# Mutations in a minibinder against a Bacteroidales helix-turn-helix protein

A phenylalanine on a helix, set among aliphatic side chains and a turn away from an aspartate, marked the site on the target, a DNA-binding helix-turn-helix protein from Bacteroidales.

Target sequence: MGQKKEHSNLIKEHLKKRGITQTWLAKELGMSFSITNAYVCNRKQPNLVTIFKVADLLGVSPKELVI

Starting 81-residue minibinder: GEEIEIKINENSVIYITKDDIKDLKAFIKERAPNISPEYLKEIIKFLYLVMGRARKKFGEDFENFFESLYKMVKKIAKKKK

Here is the predicted structure of the unmutated complex.
């Protein structure tokens, strides 16, 4: 069953495409796994600079992380 | 700090503070020697989108901070050609 999120990012989808773990992402961001997991699962939204840092790490445009 | 909501599309919003803009400027400055011209162009496109989606919620001080970020990125992109 598909579902639509009101406030969402696409970090999870981009991690899946690239085979990148949340553990690796947390380490590269200098953040806890708990906070990183909250961002990836859309329980909390990262701030603008964190969006740019994730985009830089994944090699995508920041736009691709927020649709 | 006071958050400004910017709606990107019907399902996505970004919350921004003045500190976020300052932090992003510092991040881009640090990365500038290693940022490709192509990636800088994508940064410019995204900043333009954010500015265009920021409706009546921009305060004058916030708008000035965001515009300075945009101008800084354009200057860096121009130097790299």
């Amino acid at each position: 069953m598909g579902q639509k999120k009101e406030h969402s990012n696409l970090i999870k989808e981009h991690l899946k495409k690239r085979g990148i773990t949340q553990t690796w992402l947390a380490k590269e961001l200098g953040m806890s796994f708990s906070i990183t997991n909250a961002y990836v699962c859309n329980r909390k939204q990262p701030n603008l600079v964190t969006i740019f840092k994730v985009a830089d790490l994944l090699g995508v445009s920041p736009k691709e992380l927020v649709i | 700090g006071e958050e400004i909501e910017i709606k990107i599309n019907e399902n996505s919003v970004i919350y921004i503070t003045k500190d976020d803009i300052k932090d992003l400027k510092a991040f881009i400055k640090e990365r500038a020697p290693n940022i490709s011209p192509e990636y800088l162009k994508e940064i410019i496109k995204f900043l333009y989108l954010v500015m265009g989606r920021a409706r009546k919620k921009f305060g004058e001080d916030f708008e000035n901070f965001f515009e300075s970020l945009y101008k800084m990125v354009k200057k860096i992109a121009k130097k790299k050609k």

All structures and binding outcomes were predictions drawn from modelled interfaces, not measurements. Residues below belong to the binder unless marked as the target's.

## 1. I14N+E42W

In the starting design, I14 on strand 2 packed against target I51, and E42 on helix 2 against target S61. Judged against that design, I14N+E42W greatly diminished predicted binding. No reliable complex emerged. A polar asparagine may have suited its hydrophobic neighbour poorly, or the tryptophan may have been too bulky.

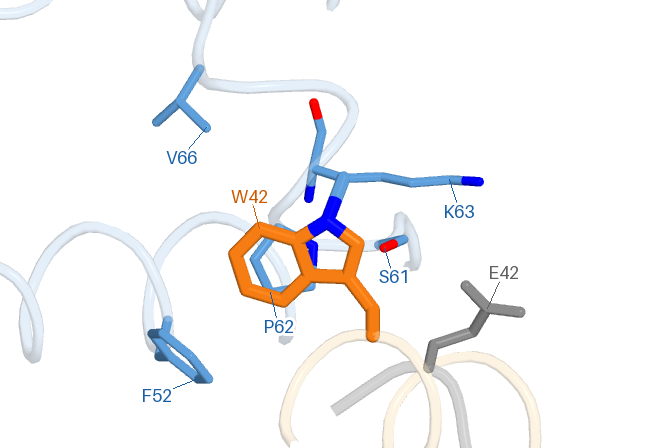
E42W near target S61, P62 and K63, with the old side chain gray, the new one orange and target residues blue. Dashes in these pictures mark polar contacts in a single prediction; only those that persist from model to model count as bonds in the text.

## 2. F46Q+L49M

On helix 2, F46 lay against target F52, P62, K63 and V66, while L49 had no consistent partner. F46Q+L49M was expected to weaken binding severely. The binder could not be placed with confidence, plausibly because glutamine could not replace an aromatic ring on this largely nonpolar patch.

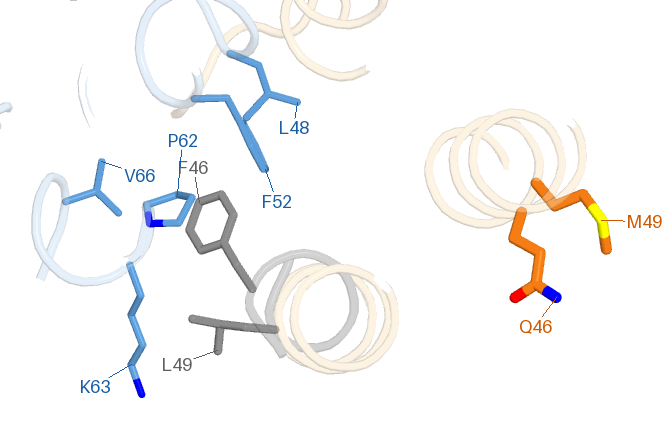
F46Q+L49M, laid onto the earlier design's pose, with target F52, P62 and V66.

## 3. D20S+K25R

On helix 1, D20 hydrogen-bonded to target N47, and K25 made no lasting contact. Set against the starting design, D20S+K25R was superior in predicted binding and was carried forward. S20 touched target N47 without the hydrogen bond, and R25 stayed unengaged. V13 and Y15 gained target Q45 and F66 gained target L48, although other strand packing was lost. The smaller serine may have let the binder settle differently.

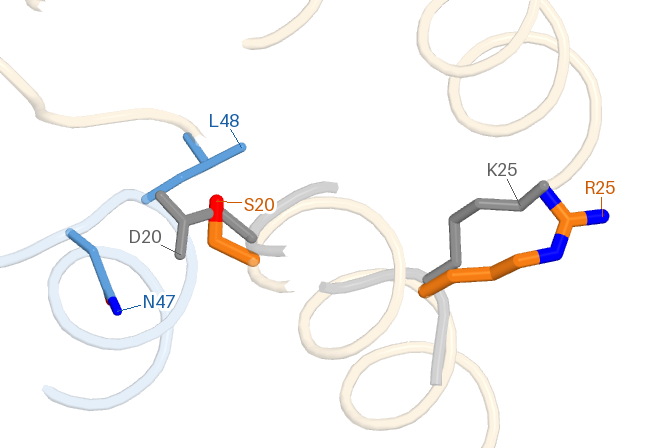
D20S+K25R with target N47 and L48.

## 4. I21F+L47M

I21 on helix 1 grazed target L48, and L47 on helix 2 met target F52. Judged against the best design so far, I21F+L47M sharply diminished modelled binding. M47 reached target L48 and F52, but F21 found no stable partner, and L24 lost target L48 and V49. The larger ring may have displaced helix 1.

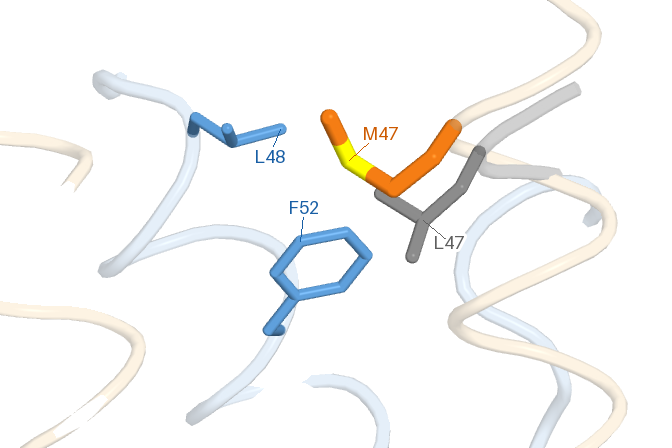
L47M with target L48 and F52.

## 5. R31M+F46L

R31 on helix 1 formed a salt bridge with target D56, and F46 covered the patch around target P62. R31M+F46L was expected to weaken binding greatly. No dependable arrangement was found. Methionine cannot form a salt bridge and leucine covers less surface than phenylalanine, so either could have been responsible.

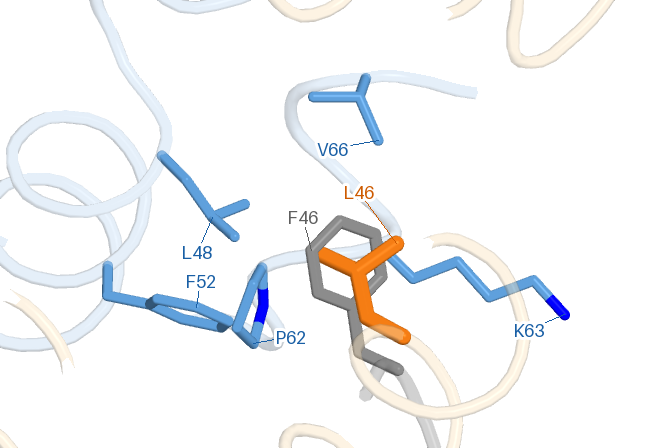
F46L with target F52, P62, K63 and V66.

## 6. V13Q+I14H

On strand 2, V13 touched target H7 and Q45, and I14 touched target L48 and V66. Set against the best design so far, V13Q+I14H was far inferior in predicted binding. Its position on the target was uncertain. As with I14N, added polarity at position 14 may have disrupted hydrophobic packing.

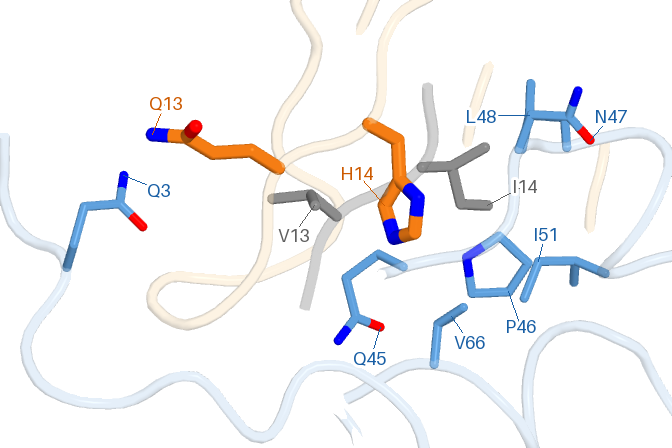
V13Q+I14H with target Q45, L48, I51 and V66.

## 7. F27Y

F27 on helix 1 rested against target F52, K53 and D56. Judged against the best design so far, F27Y diminished predicted binding. Y27 hydrogen-bonded to target D56 but left target F52, and Y39 lost target V60. The new bond may not have repaid the cost of taking a hydroxyl out of water.

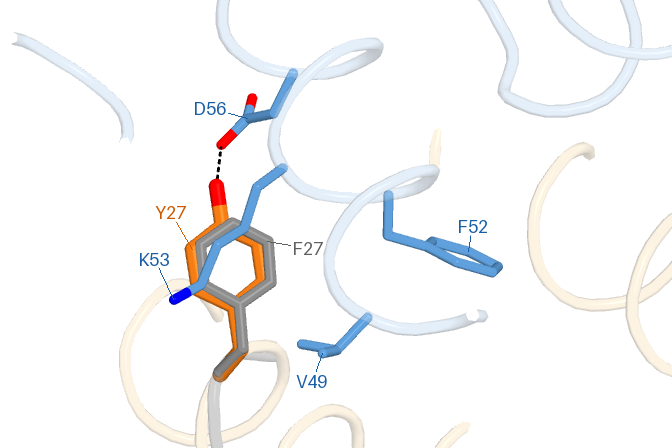
F27Y with target F52, K53 and D56.

## 8. N11K+Y15P

Loop residue N11 shared a backbone hydrogen bond with target S8. Y15 on strand 2 shared one with target L48 and touched target Q45. N11K+Y15P was expected to improve binding, and both mutations were kept. Both bonds survived, K11 added one to target H7, and P15 packed along target Q45, P46 and N47. S12 also bonded to the backbone of target S8, and I14 regained target I51. Proline's rigid ring may have held the strand in a complementary shape, although its effect was not isolated.

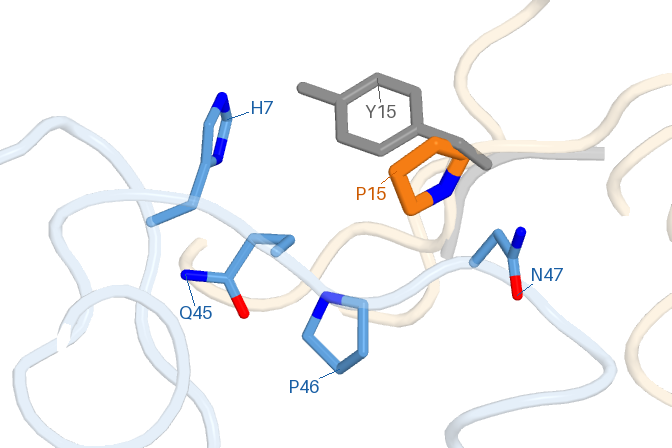
Y15P with target Q45, P46 and N47.

## 9. E5A+K11I

E5 on strand 1 had no regular contact, whereas K11 bonded to target H7 and S8. Set against the best design so far, E5A+K11I was far inferior in computed binding. No convincing complex formed. The β-branched isoleucine may have disfavored the loop shape that those bonds required.

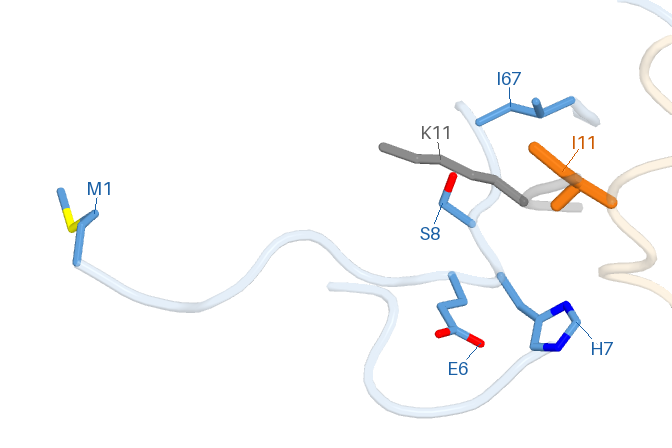
K11I with target H7, S8 and I67.

## 10. I35Y

I35, in the loop between helices 1 and 2, made no persistent target contact. Judged against the best design so far, I35Y improved predicted binding and was retained. Y35 packed against target D56 and hydrogen-bonded to it, while Y39 lost target S61 and P62. The longer side chain probably supplied a donor to the aspartate from a previously unused position.

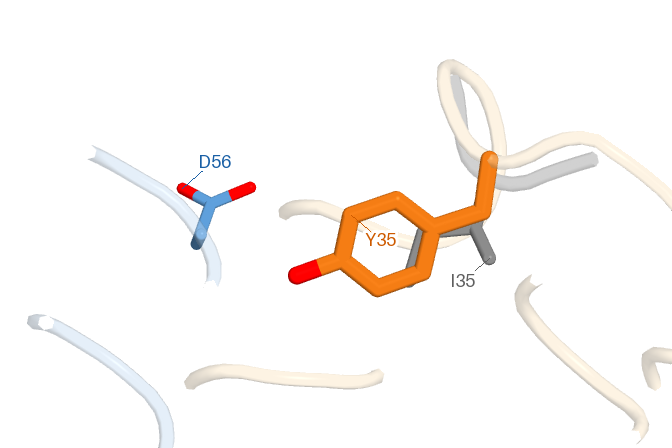
I35Y with target D56.

## 11. S12A+L24K

S12 on strand 2 hydrogen-bonded to the backbone of target S8 and I67. L24 on helix 1 sat among target L48, V49 and F52. S12A+L24K was expected to weaken binding drastically. The model gave no trustworthy placement. Either the missing hydroxyl or a charge on the hydrophobic patch could have explained this.

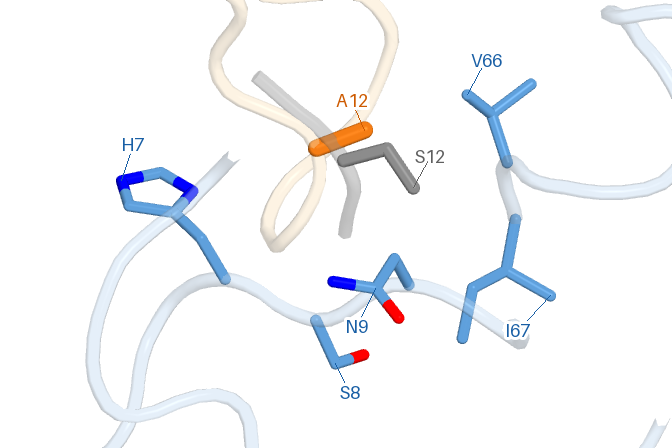
S12A, laid onto the earlier design's pose, with target S8, V66 and I67.

## 12. N9S+F27Y

Loop residue N9 touched target I67, and F27 still met target F52, K53 and D56. Set against the best design so far, N9S+F27Y was inferior in predicted binding. S9 bonded to the backbone of target I67, and Y27 to target D56, while F46 lost target V66. Y27 kept target F52 this time, but Y39 again lost target V60, suggesting that the hydroxyl disturbed nearby packing.

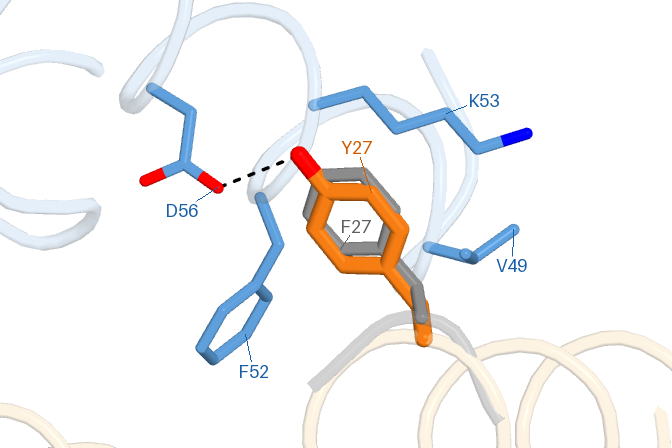
F27Y with target V49, F52, K53 and D56.

## 13. I6V+L24S

I6 on strand 1 lacked a stable partner, and L24 contacted target L48, V49 and F52. Judged against the best design so far, I6V+L24S conferred essentially no change in predicted binding and was not kept. S24 held the same neighbours and bonded to the backbone of target V49, perhaps offsetting the loss of P15's backbone bond to target L48.

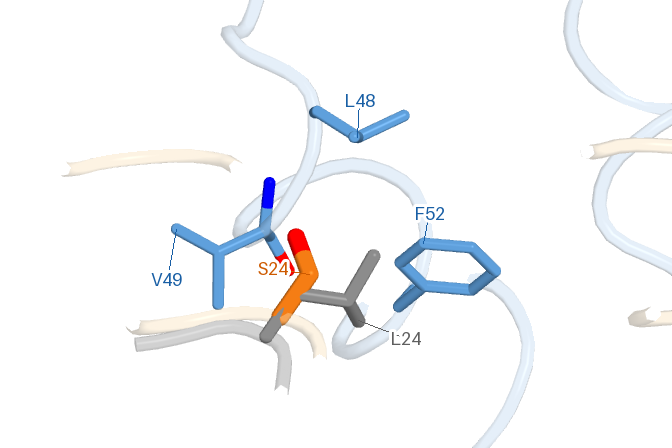
L24S with target L48, V49 and F52.

## 14. I43K

I43 on helix 2 packed against target F52. I43K was expected to weaken binding greatly. K43 touched target F52 and P62 and formed a salt bridge with target D56, but S20 and D23 lost target N47 and V49, respectively. Burying a charge beside the phenylalanine probably cost more than the bridge returned.

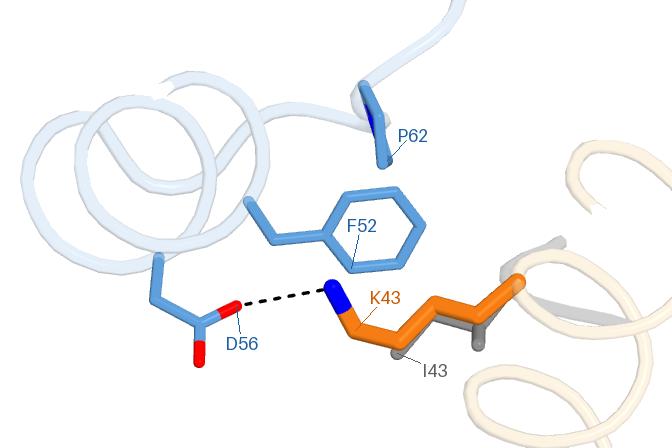
I43K with target F52, D56 and P62.

## 15. I4V

I4 on strand 1 had no sustained target contact. Set against the best design so far, I4V was indistinguishable in predicted binding and was not adopted. V4 was equally unengaged, which probably explained why removing one carbon mattered little.

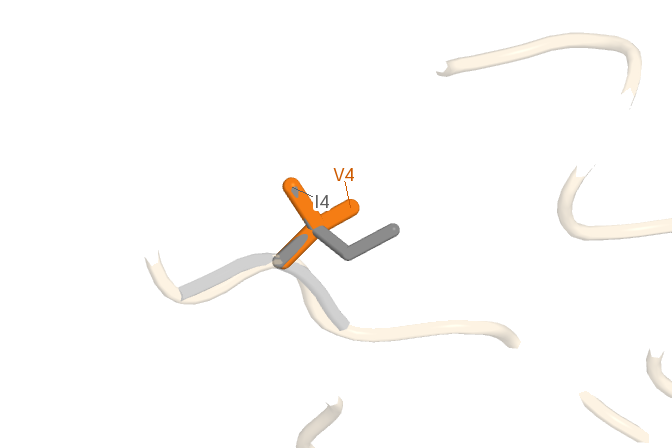
I4V, with no target residue close enough to draw.

## 16. S20M+I43E

S20 touched target N47, and I43 touched target F52. Judged against the best design so far, S20M+I43E diminished modelled binding. M20 reached target V49 as D23 lost it, and E43 lay against target F52 and P62. A charge on this nonpolar surface was again a likely liability, though methionine may have contributed.

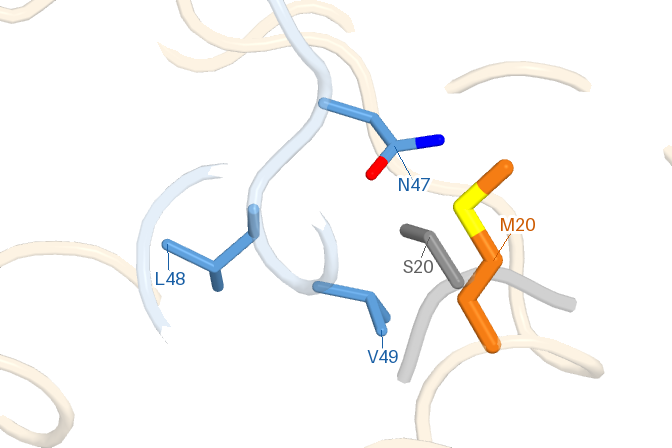
S20M with target N47, L48 and V49.

## 17. K11Q+I43G

K11 bonded to target H7 and S8 and touched target I67, while I43 met target F52. K11Q+I43G was expected to weaken binding. Q11 only brushed target E6, H7 and S8, and G43 scarcely reached target F52 and P62. Lost loop bonds, lost packing or glycine's tendency to loosen helices could each have mattered.

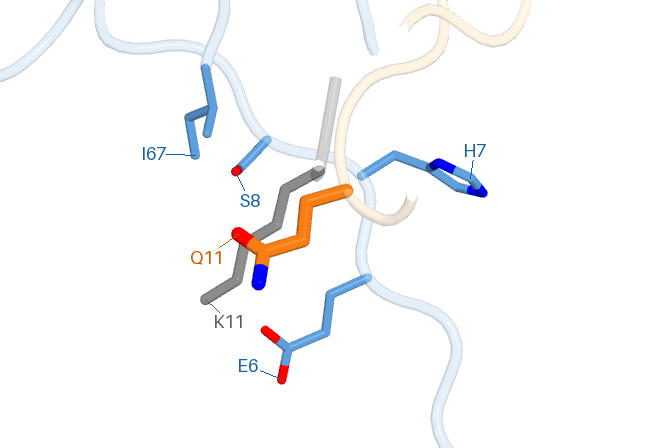
K11Q with target E6, H7, S8 and I67.

## The final design and what the target favored

Design 10 was the best overall. It carried N11K+Y15P+D20S+K25R+I35Y and was predicted to bind far better than the start, through a confidently modelled interface.

Final sequence: GEEIEIKINEKSVIPITKDSIKDLRAFIKERAPNYSPEYLKEIIKFLYLVMGRARKKFGEDFENFFESLYKMVKKIAKKKK

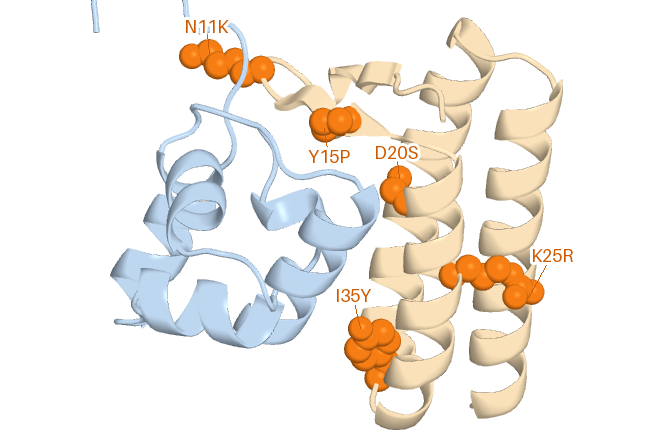
The final complex, with the target pale blue, the binder pale orange and side chains that differ from the start as orange spheres.

The predictions favored a hydrophobic cluster around target F52, with phenylalanine at binder positions 27 and 46 and isoleucine at 43. Position 24 appeared to tolerate serine as well as leucine. Along strand 2, they favored a hydroxyl at 12, nonpolar side chains at 13 and 14, and proline at 15, with K11 bonding to the target's N-terminal loop. Target D56 was best met by the charge of R31 and the hydroxyl of Y35. Of these preferences, only those at 27, 35 and 43 were isolated by single mutations.

The predictions argued against charge or glycine at 43, tyrosine at 27 and, less certainly, lysine at 24, polar residues at 14 or smaller ones at 46. An added hydrogen bond helped from an unused position, but new polar contacts brought no predicted gain where they altered the existing hydrophobic cluster.